# Reshaping a nanobody against a bacterial DUF721 protein

The surface our nanobody covered was mostly helical, with greasy and aromatic side chains lying among charged ones, glutamates especially. It belonged to a bacterial DUF721 domain-containing protein. Every structure here was modelled, and every verdict on binding was a prediction from those models, not a measurement.

The target: MRSKNTIHIADLLKRVLGDRKFRQGVRKAEIALHWNEIVGPEIASRTRPVQLFRGRLIVECDHDVWRTELTFLKPEILKRIAEVEGEGAVKEIFLK

The starting nanobody: EVQLVESGGGLVQAGGSLRLSCVASGITLEDRNLAWYRQPPGNERDWVATIFLDFITYADSVKGRFTVSRDNAKNTLYLQMNSLEPEDTATYYCWDRRSNIWGQGTLVTVSS

Predicted structure:
Amino acid sequence: MRSKNTIHIADLLKRVLGDRKFRQGVRKAEIALHWNEIVGPEIASRTRPVQLFRGRLIVECDHDVWRTELTFLKPEILKRIAEVEGEGAVKEIFLK
Amino acid sequence: EVQLVESGGGLVQAGGSLRLSCVASGITLEDRNLAWYRQPPGNERDWVATIFLDFITYADSVKGRFTVSRDNAKNTLYLQMNSLEPEDTATYYCWDRRSNIWGQGTLVTVSS
């Protein structure tokens, strides 16, 4: 007689992996949606979040000089992202 | 030659307001990472605020009381200081990160 309480390992892994990928996609999308508010309209016009992976947010910057200046602003940008997504959602910003 | 010249300091009663100016020559301020710092008597220079384009951030001690703005046509950076307290007494400096140039400073004294 098979127990109807049996849980397959593969089913649990699917749910966990799917939920994490979905949550990371939602986090990146929410950061992008609020990007003007996080960095201001002028900075947002030349930058965009493109990837979030393992707490690392990749941000493209169209302007070389601004990339240097934005490096000095990363701590405040991270603080503002935490207000949207919670502490620890993004741990570092890479400007490319 | 890059120059930054602060003005607008003076003696003011607690609760009062002052507006400081920092006029630049030799650079255009519009796209510069600029800061206000202050040095209380006998102490080290403390960060007050930073502006880059429309991104502005403040030290916790001045949030809600101080406002930074920039007039690009006049090539001037401003610090509007409201609800002044005796602890705000300091020489105030503007600073351009890229050139590492400081102004000469303007003294603000807040009496109780």

We number both chains sequentially, without an antibody scheme. Each step mutated the parent, meaning the best nanobody so far.

## Step 1: Leu53Phe

We began in the binder's CDR2, where Leu53 rested against target Glu42 and Trp66. One would have expected the phenylalanine variant to bind more weakly than the parent. The ring reached the same two residues, so its bulk apparently bought nothing, though the contacts did not explain the loss.

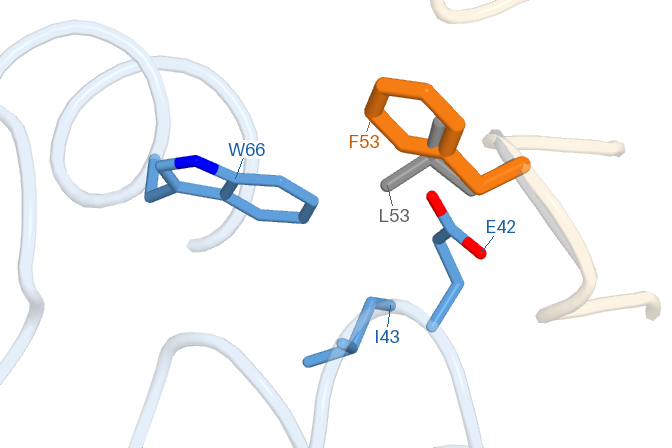
Leu53Phe beside target Glu42, Ile43 and Trp66, with the old side chain gray, the new one orange and the target's residues blue. Here and below, any dashes link polar atoms that lie close in one sampled model; the discussion ignores those that don't recur across predictions.

## Step 2: Ile56Val/Arg97Lys

Binder Ile56 hydrogen-bonded through its backbone to target Arg80, while Arg97, in CDR3, formed a salt bridge with target Glu69 and leaned on Phe72. This variant was predicted to associate far less readily. No reliable complex emerged, and neither conservative swap could be blamed alone.

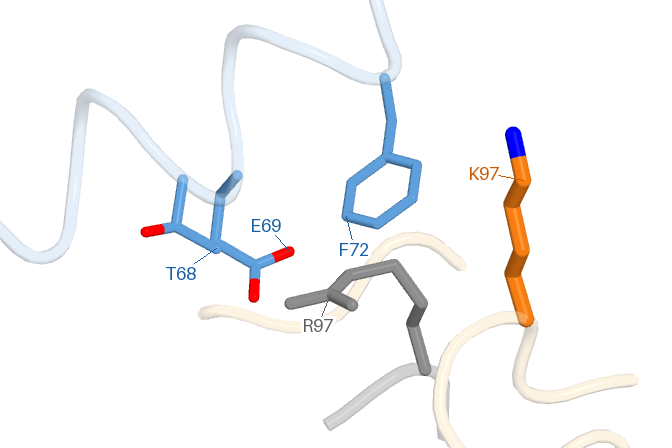
Arg97Lys with target Thr68, Glu69 and Phe72.

## Step 3: Asp54Asn

Binder Asp54 touched target Gly40 and Glu42, hydrogen-bonding to the glutamate's backbone despite their like charges. In the model, the amide left the nanobody worse at binding. Asn54 hydrogen-bonded to Glu42, and binder Asp60 gained a salt bridge with target Lys79, but the Gly40 contact went. Why removing a repulsion failed to help was unclear.

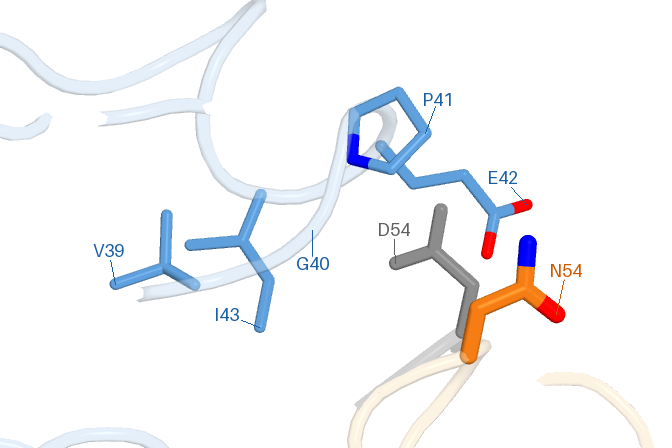
Asp54Asn beside the target stretch from Val39 to Ile43.

## Step 4: Thr57Ile/Arg97Phe

Here hydrophobic residues replaced binder Thr57, which lay against target Glu76, and Arg97, the partner of Glu69 and Phe72. The computed verdict was strongly unfavorable. The model found no dependable placement; added bulk at either site might have been responsible.

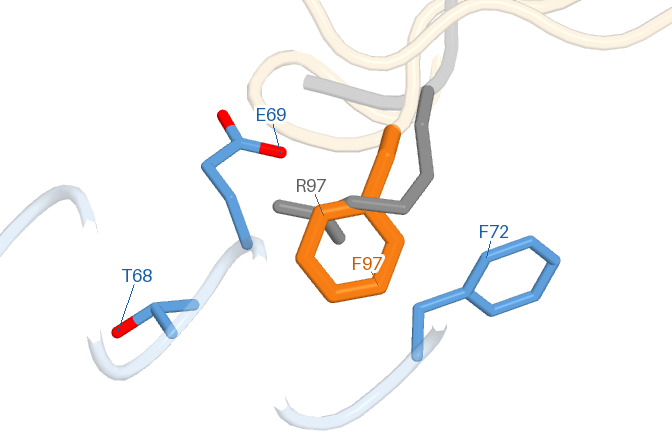
Arg97Phe with target Thr68, Glu69 and Phe72.

## Step 5: Asp54Gln/Arg98Tyr

This step changed binder Asp54, beside target Gly40 and Glu42, and Arg98, which also formed a salt bridge with Glu69. Predicted affinity fell sharply. With no trustworthy structure, we could not separate the longer side chain at 54 from the lost charge at 98.

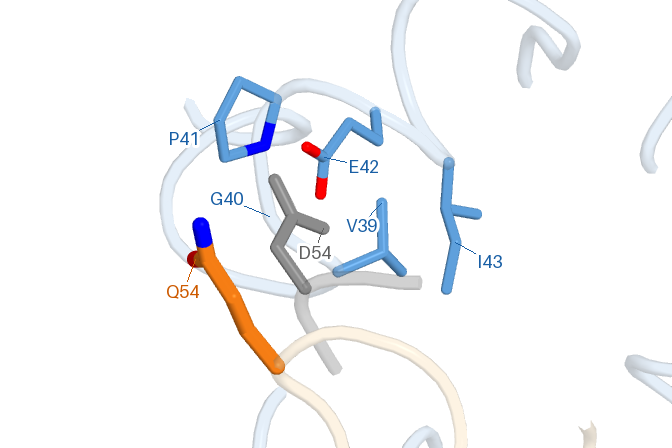
Asp54Gln near target Gly40, Pro41 and Glu42.

## Step 6: Arg97Gln

Now binder Arg97, with its salt bridge to target Glu69 and contact with Phe72, was changed alone. One would have expected this variant to bind more tightly, and it became the parent.

Gln97 gave up the salt bridge but kept Phe72. Meanwhile binder Asn33, in CDR1, gained a hydrogen bond to the backbone of target Glu69 and contacts with Phe72 and Leu73. Perhaps the smaller, neutral side chain let CDR1 settle closer to the helix.

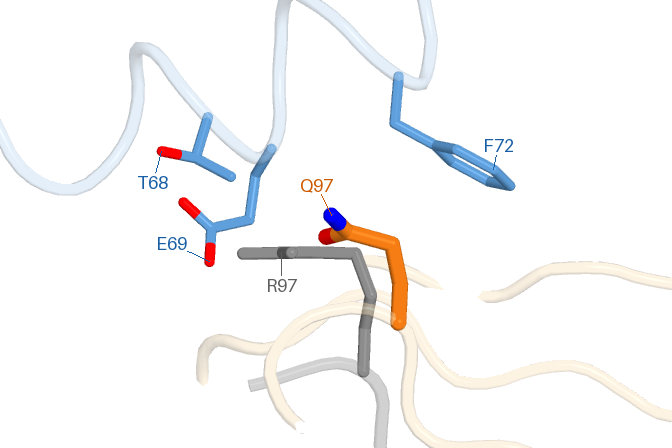
Arg97Gln with target Thr68, Glu69 and Phe72.

## Step 7: Asn33Lys

Next, binder Asn33, nestled against target Glu69, Phe72 and Leu73, became lysine. The variant was predicted to associate much less readily than the parent, and no convincing complex formed. A nearby glutamate might seem to invite lysine, but a long, charged side chain probably fitted poorly against the two hydrophobic residues.

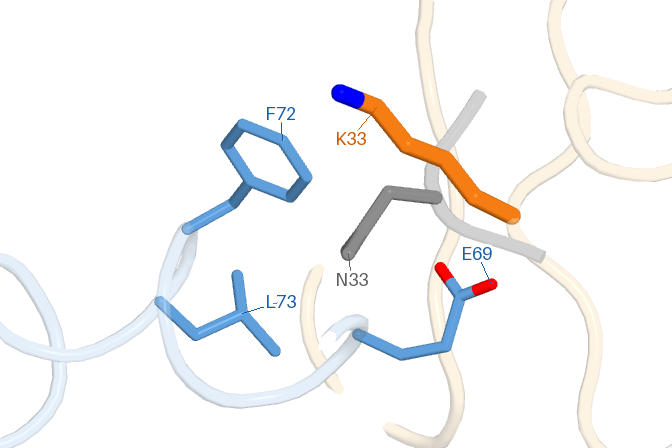
Asn33Lys with target Glu69, Phe72 and Leu73.

## Step 8: Phe55Tyr/Gln97Leu

Binder Phe55 sat among target Val39, Ile43, Leu73, Glu76, Ile77 and Arg80, and Gln97 touched Phe72. In the model, this pair left the nanobody far worse at binding. Its position on the target was uncertain. Burying a hydroxyl in a greasy pocket could have been costly, but so could losing the amide at 97.

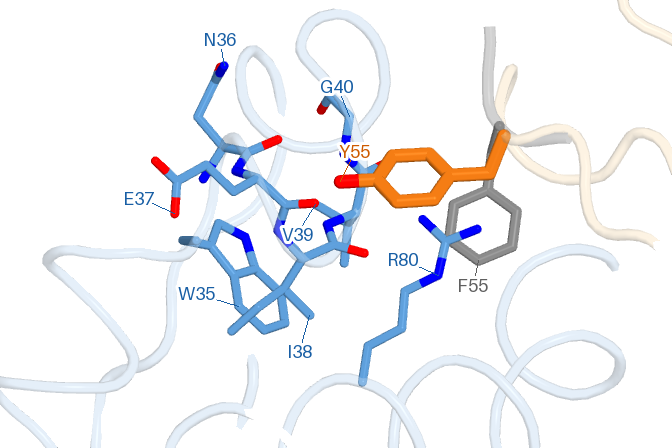
Phe55Tyr, laid onto the earlier design's pose, with target Trp35 through Gly40 and Arg80.

## Step 9: Phe52Ala

Binder Phe52 pressed against target Ile43, Trp66, Glu69 and Leu73. For alanine, the computed verdict was heavily unfavorable, with no credible docking. Removing the ring presumably left a hole in the hydrophobic heart of the interface.

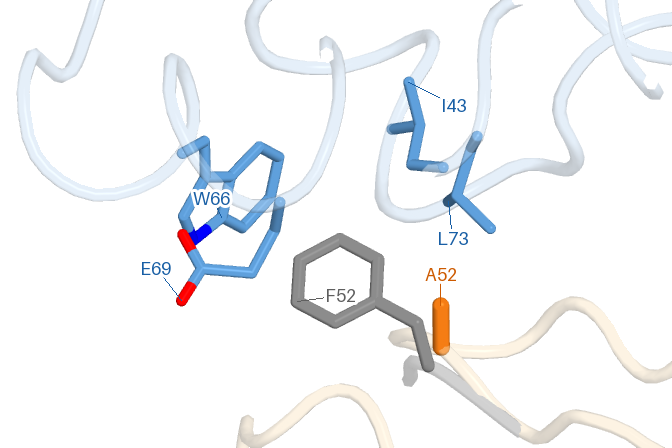
Phe52Ala, laid onto the earlier design's pose, with target Ile43, Trp66, Glu69 and Leu73.

## Step 10: Asn33Lys/Phe52Tyr

Binder Asn33 and Phe52 both touched target Glu69 and Leu73, the former also reaching Phe72 and the latter Ile43 and Trp66. Changing both greatly weakened predicted affinity, and the complex was unresolved. Lysine had done as much alone, so we learned little about tyrosine.

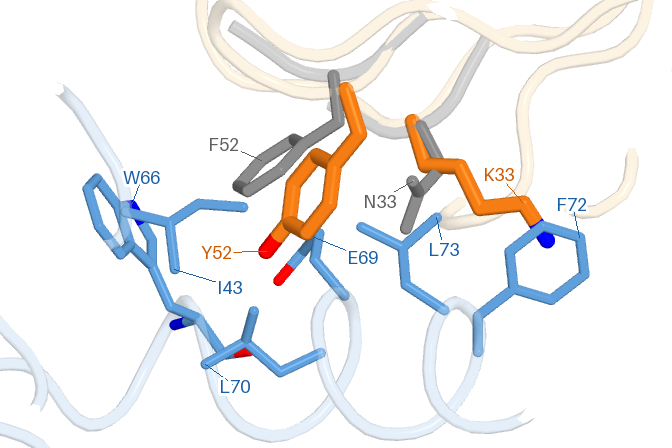
Asn33Lys/Phe52Tyr, laid onto the earlier design's pose, with target residues including Trp66, Glu69, Phe72 and Leu73.

## Step 11: Phe55Ile

We returned to binder Phe55, in the pocket lined by target Val39, Ile43, Leu73 and Ile77 and bordered by Glu76 and Arg80. One would have expected the isoleucine variant to bind far more weakly. It kept most of those neighbors but lost Glu76, and binder Asn33 slipped off target Leu73. Being greasy was apparently not enough; the pocket seemed to suit the plain, flat ring.

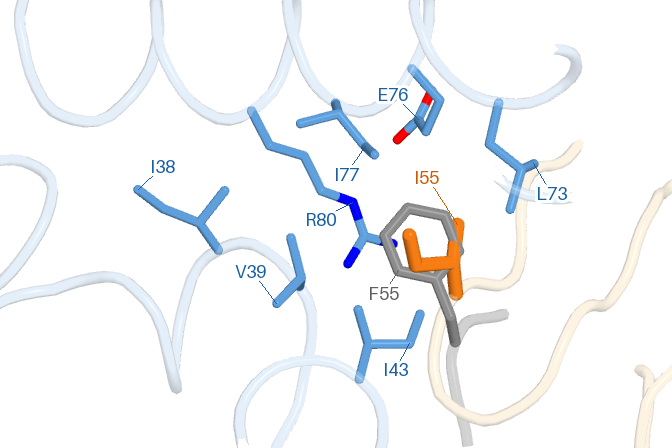
Phe55Ile among target Val39, Ile43, Leu73, Glu76, Ile77 and Arg80.

## Step 12: Phe52Tyr/Asp54Tyr

Tyrosines replaced binder Phe52, which met target Ile43, Trp66, Glu69 and Leu73, and Asp54, bonded to the Glu42 backbone. The variant was predicted to associate far less readily. No reliable arrangement appeared; either a buried hydroxyl at 52 or crowding at 54 was plausible.

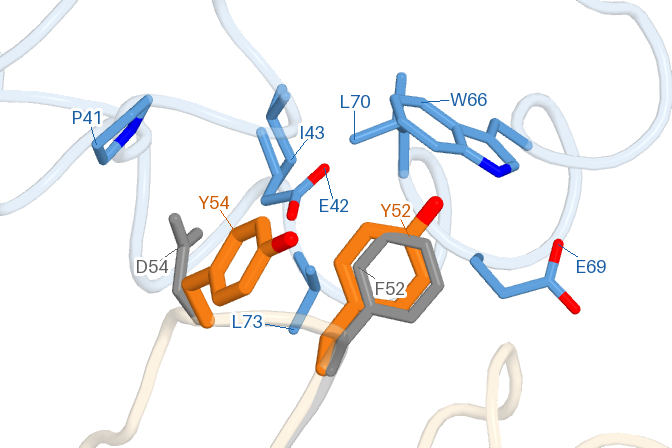
Phe52Tyr/Asp54Tyr, laid onto the earlier design's pose, with target residues including Glu42, Ile43, Trp66 and Leu73.

## Step 13: Asn33Leu/Thr57Ala

Binder Asn33 hydrogen-bonded to the target's Glu69 backbone and touched Phe72 and Leu73, while Thr57 met Glu76. In the model, these mutations left the nanobody better at binding, and both were carried forward.

Leu33 lost the hydrogen bond but kept all three neighbors, and Ala57 still reached Glu76. Binder Asp60 gained a salt bridge with target Lys79, while Gln97 left Phe72. Leucine plausibly matched the hydrophobic patch better, but neither mutation was tested alone.

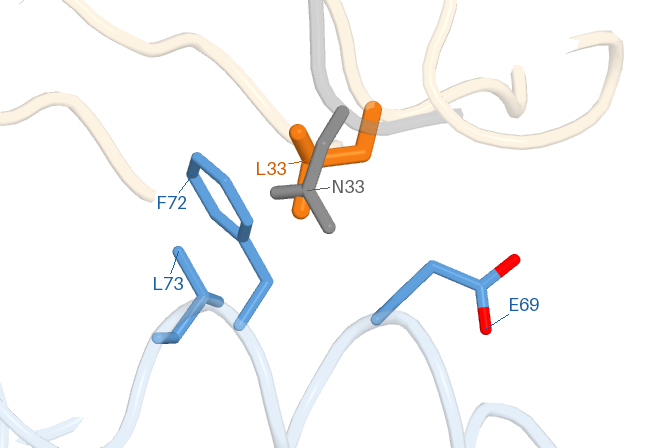
Asn33Leu with target Glu69, Phe72 and Leu73.

## Step 14: Gln97Tyr

In the new parent, binder Gln97 hydrogen-bonded to target Thr68. For tyrosine, the computed verdict was strongly unfavorable. The ring lay against Glu69 and Phe72, but the hydrogen bond was gone. This position seemed to prefer a modest, neutral, polar side chain to a bulky one.

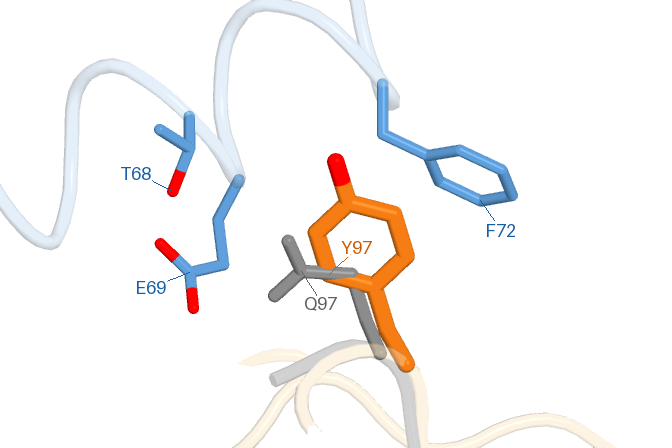
Gln97Tyr with target Thr68, Glu69 and Phe72.

## Step 15: Leu33Gly/Leu53Met

Binder Leu33 covered target Glu69, Phe72 and Leu73, and Leu53 touched Glu42 and Trp66. Replacing both weakened predicted affinity. Met53 kept the same partners, whereas Gly33 offered only a backbone hydrogen bond to Glu69. Binder Gln97 and Arg98 picked up contacts with target Phe72 and Glu69, respectively. Lost packing at 33 was the likelier cause, though methionine could have contributed.

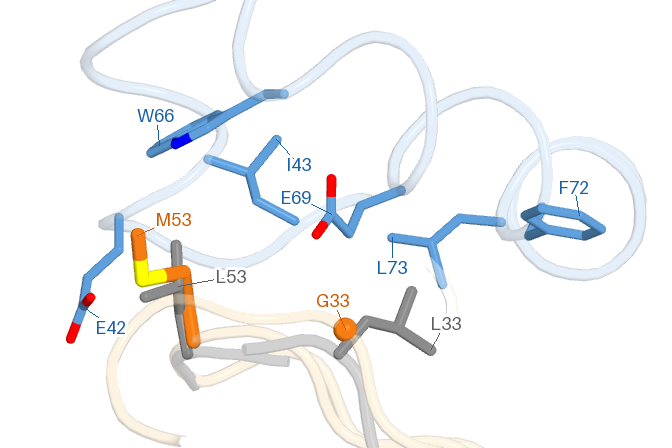
Leu33Gly/Leu53Met with target Glu42, Ile43, Trp66, Glu69, Phe72 and Leu73.

## Step 16: Thr50Phe

Binder Thr50, in CDR2, only grazed target Phe72 and Leu73. One would have expected the phenylalanine variant to bind far more weakly than the parent. The ring made contact with both, and with Glu76, so contacts alone did not explain the drop. It may have wedged apart surfaces that already fitted.

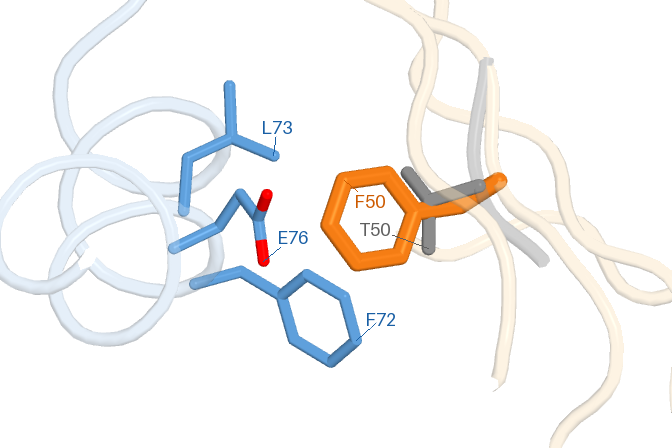
Thr50Phe with target Phe72, Leu73 and Glu76.

## Asn33Leu/Thr57Ala/Arg97Gln

The best design overall came from step 13 and carried these three mutations. Its modelled interface was confident, and it was predicted to bind far better than the starting nanobody.

Its sequence: EVQLVESGGGLVQAGGSLRLSCVASGITLEDRLLAWYRQPPGNERDWVATIFLDFIAYADSVKGRFTVSRDNAKNTLYLQMNSLEPEDTATYYCWDQRSNIWGQGTLVTVSS

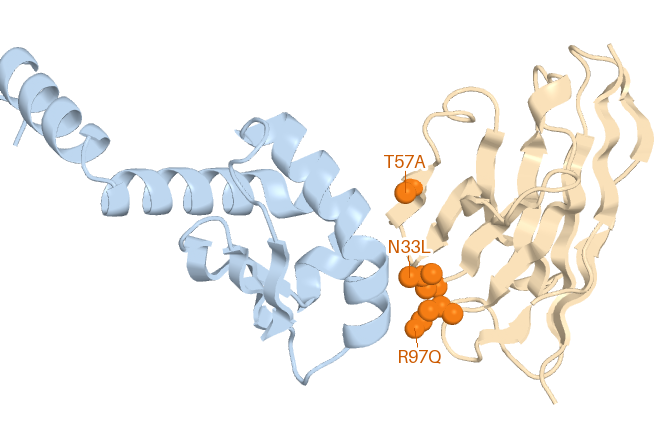
The whole final complex, with the target pale blue, the binder pale orange and side chains that differ from the start as orange spheres.

So what did this target want? The predictions favored a hydrophobic core built on two binder phenylalanines: Phe52 against target Ile43, Trp66 and Leu73, and Phe55 in the pocket of Val39, Ile43, Leu73 and Ile77. Around them, they favored leucine at 33 over target Phe72 and Leu73, together with alanine at 57, and leucine at 53 beside target Trp66.

At the rim, they favored binder Asp54 at the target's Glu42 backbone and neutral Gln97 near Thr68, even at the price of a salt bridge. The binder's Ile56 backbone held target Arg80, its Trp95 touched Phe72, and its Asp60 paired with Lys79, though these were never tested singly.

The predictions argued against shrinking either phenylalanine, putting lysine at 33, or adding aromatic bulk at 50, 53 or 97. On this surface, fit appeared to matter more than extra contacts or matching charges.